# Reshaping a nanobody against a Chaetomiaceae secreted protein

The target is a secreted protein from Chaetomiaceae, possibly one domain of it: MKLALLSLPAVALASPLALERRQASAQITSMTASGDGCPPGTYSTLVGVSNTVAEASFDSFGLEAGQNVPVINSDLGCDVSVTVSFPGSCKKALLQTRTQAYVLLALDAGATAKVSTPFTLSGGSGASSPADLSYASQAGANLDVDIDRKWDVSITASGSTATFVAHLNVFLNAPIAELVSKSRIDGYGVVLSQEGLC

The starting binder is a nanobody, numbered sequentially rather than by an antibody scheme: QVQLQESGGGLVQAGGSLRLSCAASGNLFNIRIIGWYRQAPGKERELVAGIIDDGSLIYADSVKGRFTISRDNAKNTVYLQMNSLKPEDTAVYYCAVKKREPNLFLRAKTYWGQGTQVTVSS

A model of the two together, with the target as the first chain:
């Protein structure tokens, strides 16, 4: 009865190989989203089992004109926050980002659309943000564009965590209510790697 | 996957009519556009007519008022009624389905039929 009080479980949990393996590589610890483009219940997030891949899928992150409904100089935004832990000595990582979006502007709609994917990084330093993607309807031709923007961010963390926030935005001005126009972001994903960096 | 089979092409005199059919099968969820493209010799493929996900119709400027796209959902079949045909309408016509794929790193993918030749003689 008294031998159970020697706290043997605490010593058994401190295996050097298990602790070193768990702390060796950077990991995505969360992906969260908030904004008027991604209200609660309209999106899903998933962090993969290896904690090196995460994605957000959006059901309603878009602006649509047509069916007698215009859209006047409107935008929607979603901040996708990705938290990365750096438990080992390597403080460098590559965050490969991917934004999937869609723009449809009917011919002669007088419409303009913009897809923006800038980011901020706290707890570290990294690369600069990409420029906005801009589109305008054309006379005589429909515009139907699938966007698959890949943007790599090199991160040097200043401590044990860094927070990457993508400030996703869609813009639409589509004043002709009868003509279809769409500007939307369908998904956002990240892949984290330290390969070749330490 | 999506499979598309076109039919109804052929030779017609200017001012005549043709009706193209496209039978669609396979996974038909998450469609952004289903419709018709065409490619004339030496030219890029262009969208002729499409049905978008909200049921709205879009047409190329050159075919407005002459062509009508429709769908029979019971048969998973899309039709292109082509009236008042002109020699400039001569092309290979392709049925197409543009989908949003519902997996990690979502992407759009366009599925194409094998094409059907439409030839309009003067």
């Amino acid at each position: 009865m008294k031998l159970a009080l020697l706290s043997l479980p605490a010593v058994a949990l401190a295996s050097p190989l298990a602790l070193e393996r768990r702390q060796a590589s950077a990991q995505i610890t969360s992906m969260t989203a908030s904004g008027d483009g991604c209200p609660p219940g309209t999106y899903s997030t998933l962090v993969g089992v290896s904690n090196t891949v995460a994605e957000a899928s959006f059901d309603s992150f878009g602006l649509e004109a047509g069916q007698n409904v215009p859209v006047i100089n409107s935008d929607l935004g979603c901040d996708v926050s990705v938290t990365v832990s750096f438990p080992g000595s390597c403080k460098k990582a590559l965050l490969q980002t991917r934004t999937q979006a869609y723009v449809l502007l009917a011919l002669d709609a007088g419409a303009t659309a913009k897809v923006s994917t800038p980011f901020t990084l706290s707890g570290g330093s990294g690369a600069s943000s990409p420029a906005d993607l801009s589109y305008a309807s054309q006379a005589g031709a429909n515009l139907d564009v699938d966007i698959d923007r890949k943007w790599d961010v090199s991160i040097t963390a200043s401590g044990s965590t860094a927070t990457f926030v993508a400030h996703l935005n869609v813009f639409l001005n589509a004043p002709i209510a009868e003509l279809v126009s769409k500007s939307r972001i369908d998904g956002y994903g990240v892949v984290l790697s330290q390969e070749g960096l330490c | 996957q999506v499979q598309l089979q076109e039919s109804g092409g052929g030779l017609v005199q200017a001012g005549g009519s043709l009706r193209l059919s496209c039978a669609a099968s396979g996974n038909l969820f998450n469609i952004r556009i289903i419709g018709w493209y065409r490619q004339a010799p030496g030219k890029e493929r262009e969208l002729v007519a499409g049905i978008i996900d909200d049921g709205s119709l879009i047409y190329a400027d050159s075919v407005k008022g002459r062509f009508t796209i429709s769908r029979d959902n019971a048969k998973n079949t899309v039709y292109l009624q082509m009236n008042s045909l002109k020699p400039e309408d001569t092309a290979v016509y392709y049925c197409a389905v543009k989908k949003r794929e519902p997996n990690l790193f979502l992407r759009a993918k366009t599925y194409w039929g094998q094409g059907t030749q439409v030839t309009v003689s003067s």

Every structure and binding outcome here is a computed prediction, not a measurement.

## Candidate 1

Can p.Ile58Ser + p.Tyr59Gln + p.Leu106Asp out-bind the starting design? No, it is predicted to fall far short. Originally, binder Tyr59 in CDR2 makes a backbone hydrogen bond with target Asn142, while Ile58 and CDR3's Leu106 only graze the target. The variant has no reliable pose, so no single swap can be blamed. The starting design remains the current lead.

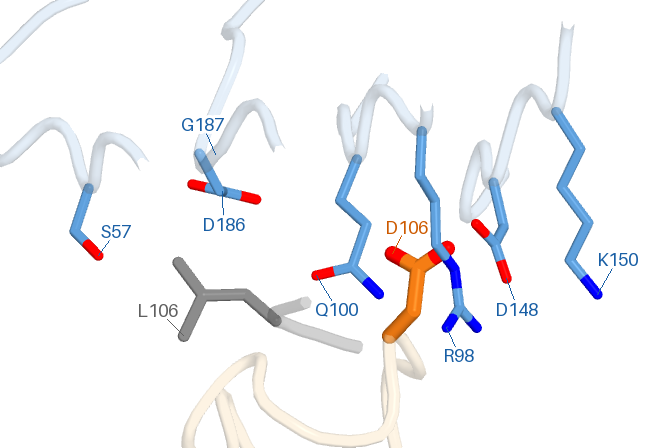
The p.Leu106Asp swap overlaid on the earlier pose near target Arg98, Gln100 and Asp186, with the old side chain gray, the new one orange and target residues blue. Only one of the repeated predictions is pictured each time, with dashes for its possible hydrogen bonds; the text goes by what most predictions agree on, which may be fewer bonds.

## Candidate 2

Does p.Leu104Ala + p.Phe105Tyr + p.Leu106Asp weaken the interaction? Yes, predicted binding weakens greatly. In the current lead, CDR3's Phe105 rests against target Val53, Arg98, Gly189 and Val191, and its flanking leucines make little contact. Adding a hydroxyl and a charge beside this partly greasy patch may be costly, but no clear placement emerges to show it.

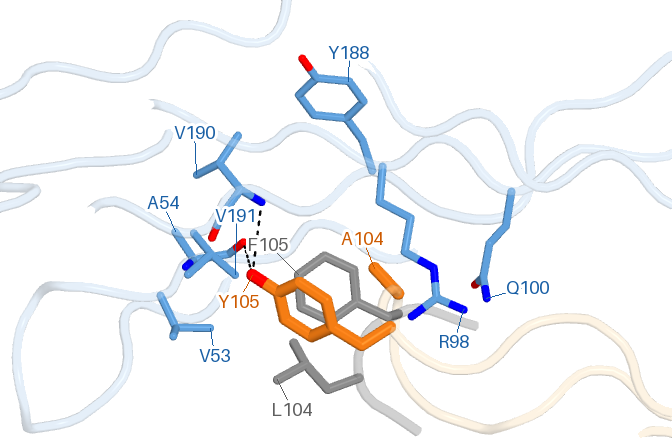
The p.Phe105Tyr and p.Leu104Ala swaps with target Val53, Arg98, Tyr188 and Val191.

## Candidate 3

Judge p.Leu104Tyr + p.Phe105Leu + p.Arg107Lys: does binding drop? Yes, it drops steeply in the prediction, with no dependable pose. Binder Leu104, which brushes target Glu55, grows bulkier, and position 105 loses its ring. Lysine at 107 keeps the positive charge that sits near target Arg98, so it is unlikely to relieve any repulsion.

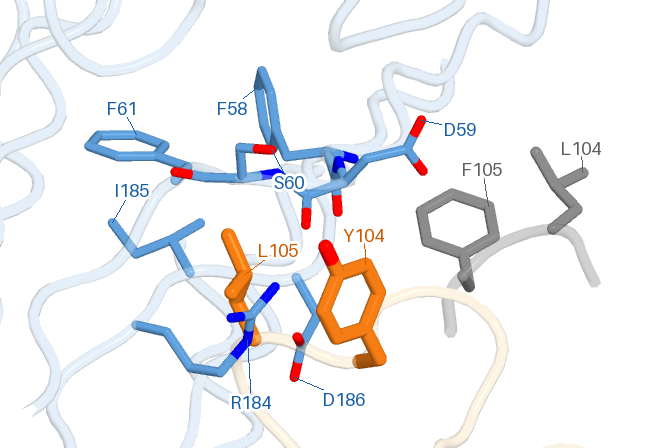
The p.Leu104Tyr and p.Phe105Leu swaps overlaid on the earlier pose, with target Phe58, Asp59, Arg184 and Asp186.

## Candidate 4

Does p.Ser56Asn tend to improve or spoil binding? It is predicted to spoil it badly. Binder Ser56, in CDR2, only skims target Gln67, yet this swap alone leaves the complex without a convincing arrangement. The contacts do not explain why; perhaps the position needs a small residue.

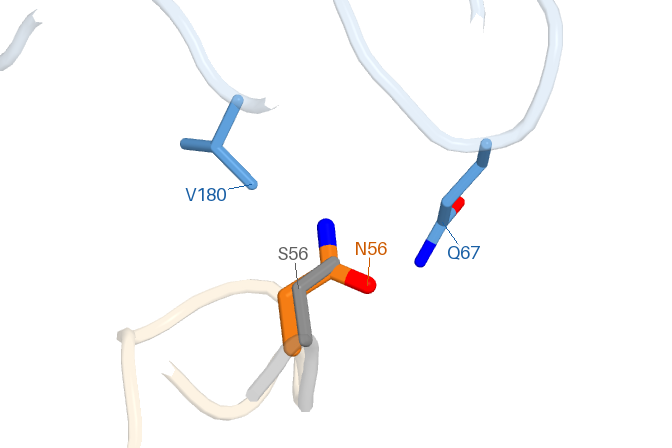
The p.Ser56Asn swap with target Gln67 and Val180.

## Candidate 5

What does p.Asp53Asn + p.Tyr59Phe + p.Arg107Tyr do to binding? It impairs predicted binding, and the pose is uncertain. Binder Asp53 forms a salt bridge with target Lys182, which neutral asparagine cannot keep. That loss may outweigh any relief from removing the charge near target Arg98, although Tyr59 also loses its hydroxyl.

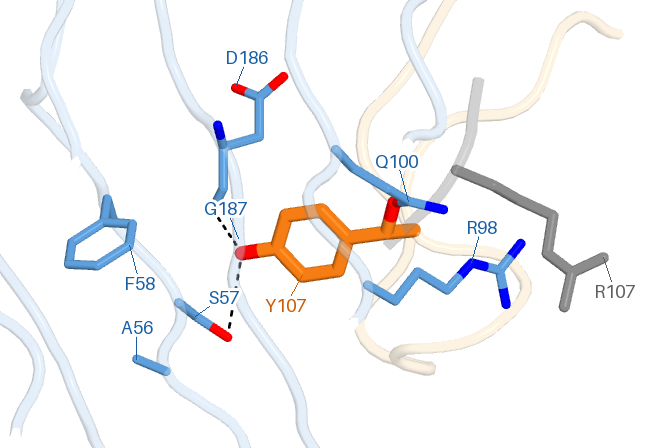
The p.Arg107Tyr swap with target Ser57, Arg98, Gln100 and Asp186.

## Candidate 6

Can p.Lys98Asn + p.Phe105Ser + p.Leu106Asn out-bind the current lead? No, it is expected to fall well short, and it finds no trustworthy placement. CDR3's Lys98 pairs with target Asp144 and Asp146. Neutralizing it while shrinking Phe105 to serine plausibly removes both an electrostatic anchor and a hydrophobic one.

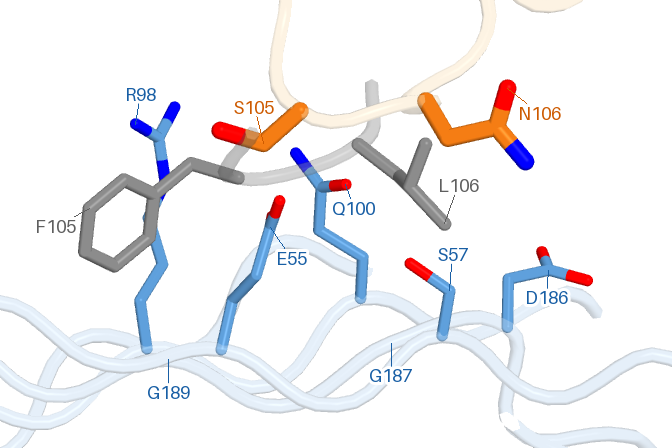
The p.Phe105Ser and p.Leu106Asn swaps overlaid on the earlier pose, with target Glu55, Arg98 and Gly189.

## Candidate 7

Does p.Tyr59Leu weaken the interaction? Yes, the modelled interaction weakens sharply and loses its defined pose. Binder Tyr59's hydrogen bond with target Asn142 involves backbone, so it does not readily explain the result. The tyrosine may instead help hold CDR2 in shape.

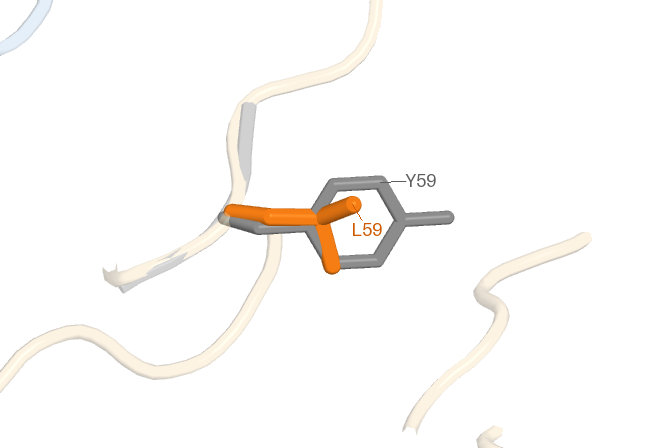
The p.Tyr59Leu swap overlaid on the earlier pose, with no target residue close enough to draw.

## Candidate 8

Judge p.Lys109Arg: does binding drop? No, predicted binding climbs steeply. CDR3's Lys109 has no lasting contact, whereas arginine lies against target Gln100 and forms a salt bridge with Asp186. Neighboring binder Thr110 also gains a hydrogen bond to target Asp146. Since the charge is unchanged, the gain probably comes from arginine's longer reach and broad, flat guanidinium group. This candidate becomes the current lead.

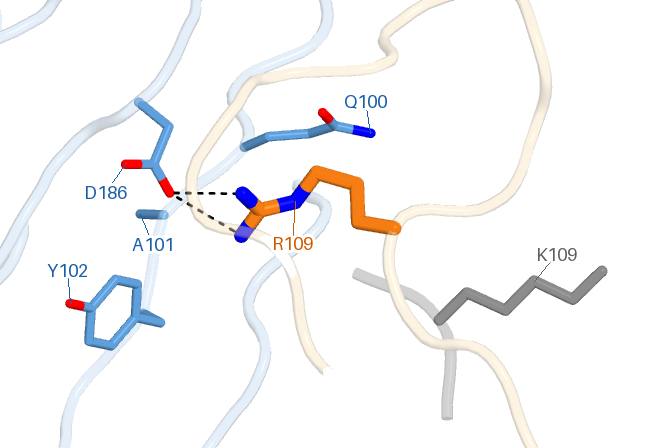
The p.Lys109Arg swap with target Gln100, Ala101, Tyr102 and Asp186.

## Candidate 9

Does p.Ile33Phe + p.Ile52Leu + p.Arg109Thr tend to improve or spoil binding? The prediction is that it spoils it severely, leaving no credible pose. Threonine cannot reproduce Arg109's salt bridge, a likely cost. But binder Ile52, which packs against target Leu104, also changes shape, and CDR1's Ile33 gains bulk beside target Asp144.

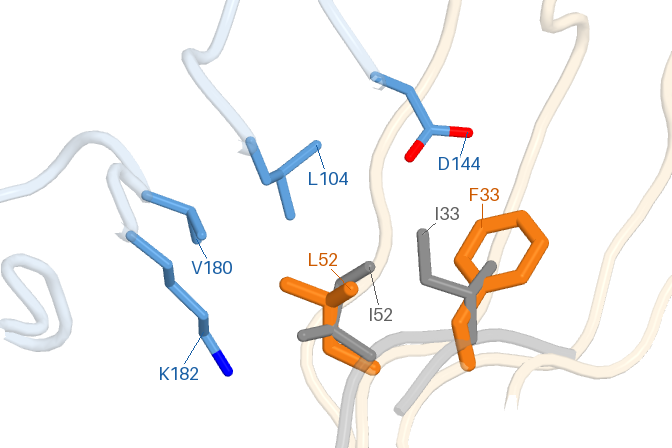
The p.Ile52Leu and p.Ile33Phe swaps overlaid on the earlier pose, with target Leu104, Asp144 and Lys182.

## Candidate 10

What does p.Ile33Trp + p.Arg107Gly + p.Arg109Pro do to binding? It greatly impairs computed binding, and the nanobody's position is unresolved. The binder again loses its bridge from 109 to target Asp186 and takes a large ring at 33. Glycine and proline may also distort CDR3, one loosening the backbone and the other constraining it.

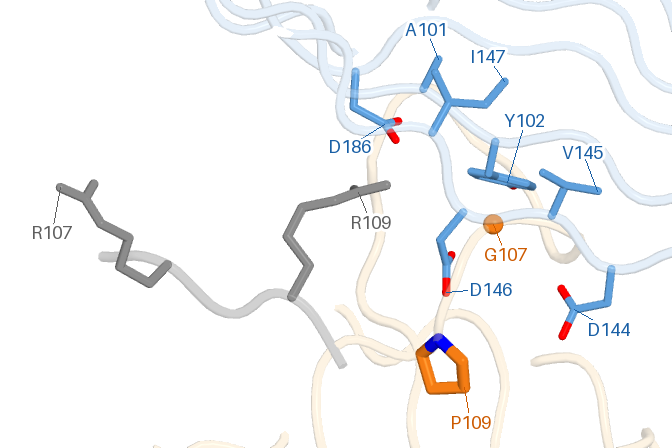
The p.Arg109Pro and p.Arg107Gly swaps overlaid on the earlier pose, with target Tyr102, Asp146 and Asp186.

## Candidate 11

Can p.Ile33Leu + p.Tyr59Thr + p.Lys98Tyr out-bind the current lead? No, it is predicted to trail far behind, with no settled pose. Tyrosine at binder 98 offers target Asp144 and Asp146 no positive charge. Still, replacing Tyr59 is damaging alone in candidate 7, so the lost salt bridges need not be the whole cause.

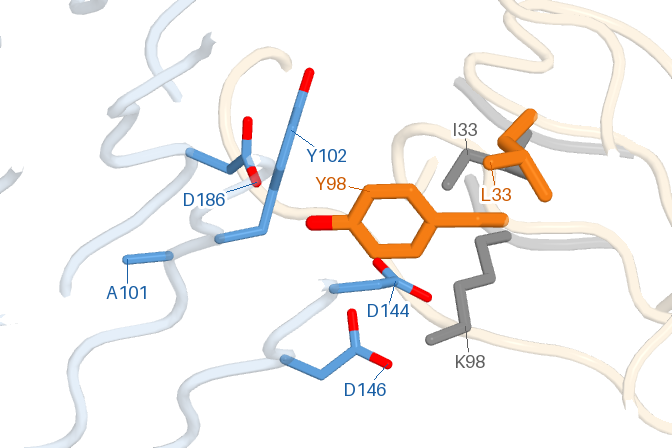
The p.Lys98Tyr and p.Ile33Leu swaps overlaid on the earlier pose, with target Tyr102, Asp144 and Asp146.

## Candidate 12

Does p.Leu104Asn weaken the interaction? Yes, it is predicted to weaken it drastically. In the current lead, binder Leu104 nestles against target Glu55, Gln100, Gly187 and Tyr188, with a backbone hydrogen bond to Arg98. Asparagine, similar in size but polar, yields no reliable pose. This suggests that the spot favors a nonpolar side chain.

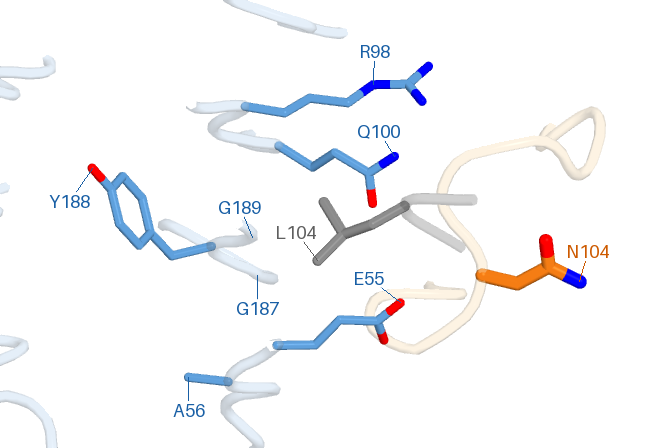
The p.Leu104Asn swap with target Glu55, Arg98, Gln100 and Tyr188.

## Candidate 13

Judge p.Ile58Val + p.Leu104Phe + p.Phe105Leu: does binding drop? Yes, predicted binding drops a long way, although the variant still docks. Binder Val58 meets target Asn142, and Phe104 covers much of leucine's old patch, its backbone hydrogen bond shifting from target Arg98 to Glu55. Binder Leu105 gives up target Val53 and Val191 but gains Arg98 and a backbone hydrogen bond to Glu55. These plentiful contacts do not explain the drop.

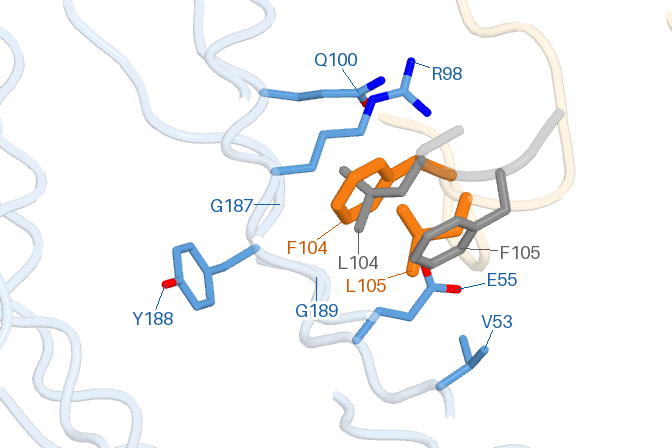
The p.Leu104Phe and p.Phe105Leu swaps with target Val53, Glu55, Arg98 and Tyr188.

## Candidate 14

Does p.Glu101Gly + p.Leu104Pro + p.Phe105Met tend to improve or spoil binding? It is predicted to improve it. Binder Glu101 has no steady partner, while glycine makes a backbone hydrogen bond with target Asp186 and removes a negative charge from this acidic neighborhood. Pro104 trades leucine's contacts for the target's terminal Met1, and binder Arg109 gains a hydrogen bond to the backbone of target Ala101.

Binder Met105 touches target Glu55, Arg98 and Gly189, just as leucine does in candidate 13. The gain may therefore come from a reshaped loop, though no swap is tested alone. All three carry forward in the current lead.

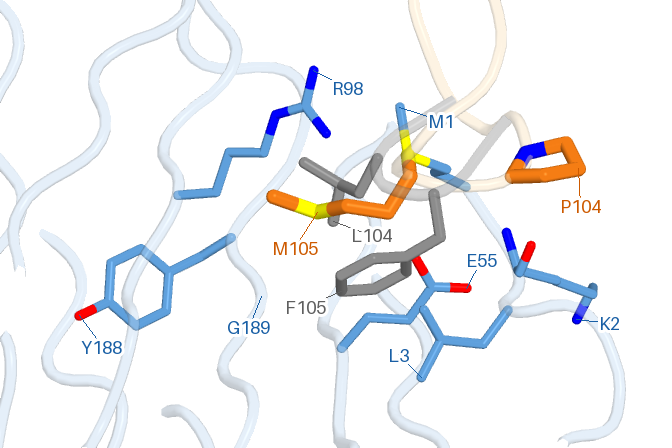
The p.Phe105Met and p.Leu104Pro swaps with target Met1, Glu55, Arg98 and Gly189.

## Candidate 15

What does p.Pro102Ile + p.Met105Phe + p.Leu106Gln do to binding? It enhances predicted binding. The restored binder Phe105 packs against target Val53 and Glu55. Ile102 only brushes the area around target Ser57, where proline packs more closely, and Gln106 gives up leucine's faint touch on target Arg98.

Elsewhere, binder Ser56 and Lys64 gain contact with target Val180 and Leu107, respectively, while binder Gly101 loses its hydrogen bond and Arg109 leaves target Gln100. The nanobody seems to resettle as a whole, so the credit cannot be divided. This becomes the current lead.

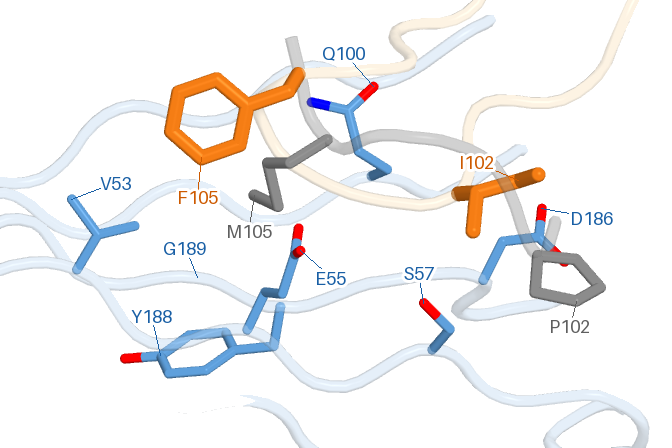
The p.Met105Phe and p.Pro102Ile swaps with target Val53, Glu55, Ser57 and Asp186.

## Candidate 16

Can p.Lys98Arg + p.Ile102Pro + p.Gln106Leu out-bind the current lead? No, it is computed to fall far short, without a clear pose. Arginine keeps the charge that binder Lys98 offers target Asp144 but changes its geometry. The other swaps restore starting residues at positions with little contact, so either that geometry or loop shape could be responsible.

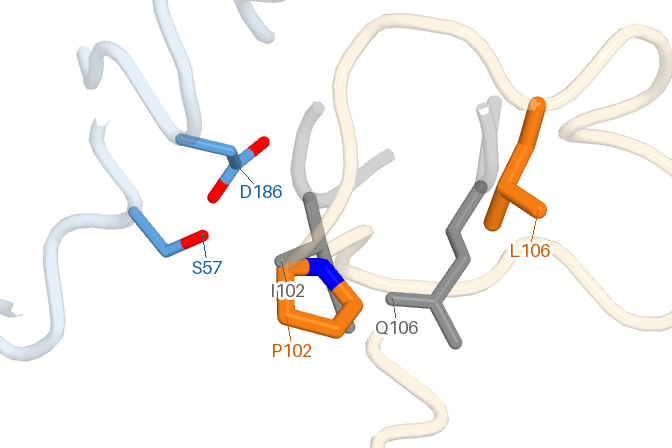
The p.Ile102Pro and p.Gln106Leu swaps with target Ser57 and Asp186.

## Candidate 17

Does p.Ser56Thr + p.Lys98Tyr + p.Arg107Lys weaken the interaction? Yes, the predicted loss is large, and no firm placement remains. Despite their like charges, binder Arg107 now packs against target Arg98, as well as Gln100, and bridges to Asp148. Lysine may not reproduce that fit. The bridge to target Asp144 also goes, and threonine may crowd target Val180.

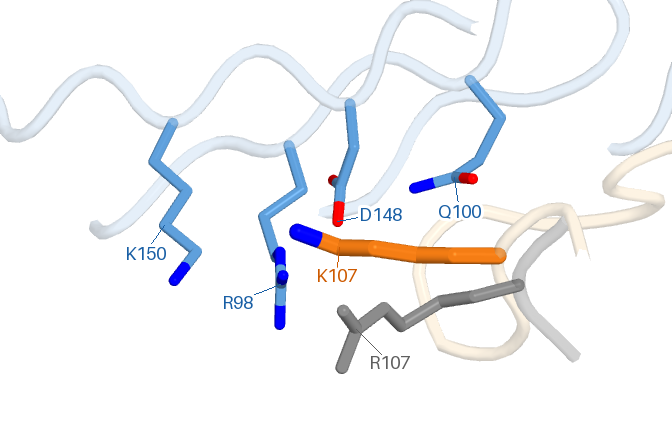
The p.Arg107Lys swap overlaid on the earlier pose, with target Arg98, Gln100, Asp148 and Lys150.

## Candidate 18

Judge p.Ile52Leu + p.Tyr59Ala + p.Lys98Ser: does binding drop? Yes, expected binding drops heavily, and the pose is undetermined. These swaps alter the binder residues that meet target Leu104, Asn142 and Asp144. Losing the tyrosine ring and the lysine charge plausibly contributes, but their shares cannot be separated.

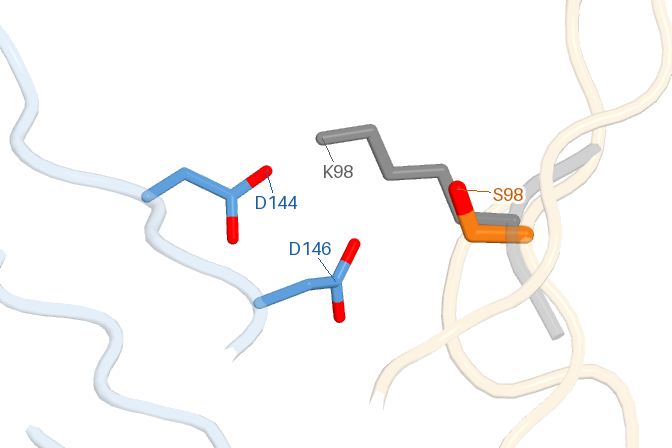
The p.Lys98Ser swap overlaid on the earlier pose, with target Asp144 and Asp146.

## What this target wants

Candidate 15 is the best design, with a confidently modelled interface and predicted binding far better than the start. It carries p.Glu101Gly + p.Pro102Ile + p.Leu104Pro + p.Leu106Gln + p.Lys109Arg.

Its sequence is: QVQLQESGGGLVQAGGSLRLSCAASGNLFNIRIIGWYRQAPGKERELVAGIIDDGSLIYADSVKGRFTISRDNAKNTVYLQMNSLKPEDTAVYYCAVKKRGINPFQRARTYWGQGTQVTVSS

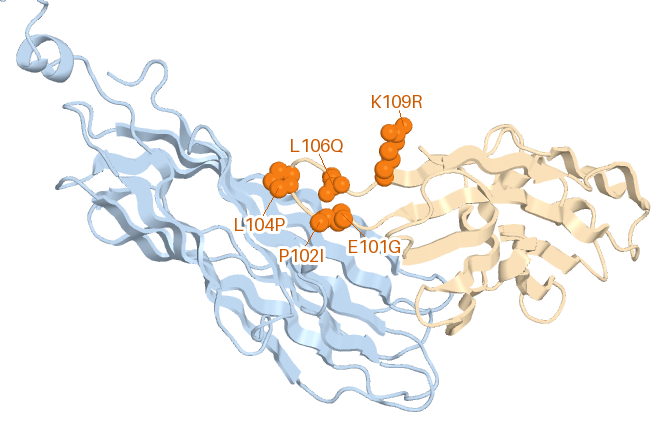
The final complex, with the target pale blue, the binder pale orange and side chains that differ from the start as orange spheres.

The predictions favor positive side chains facing the target's acidic strand residues. Binder Arg32 pairs with Asp144 and Asp146, Lys98 with Asp144, Arg100 with Asp186, and Arg107 with Asp148. Arginine at binder 109 gives the only gain traced to a single swap, although it is not among the final design's main contacts.

In CDR3, they favor a compact nonpolar residue at 104, where proline ends up against target Arg98, Tyr188 and Gly189. Beside it, Phe105 covers target Val53 and Glu55, and methionine also appears in an improved design. In CDR2, they favor Asp53 and Asp54 opposite target Lys182, Ile52 against target Leu104, a small Ser56 beside target Val180, and Tyr59 at target Asn142.

The clearest swaps to avoid are p.Ser56Asn, p.Tyr59Leu and p.Leu104Asn, each strongly disfavored on its own. Replacing binder Lys98 or Arg107, or putting an aromatic ring at 33 or 104, also accompanies weaker predicted binding every time, though only in combination with other swaps.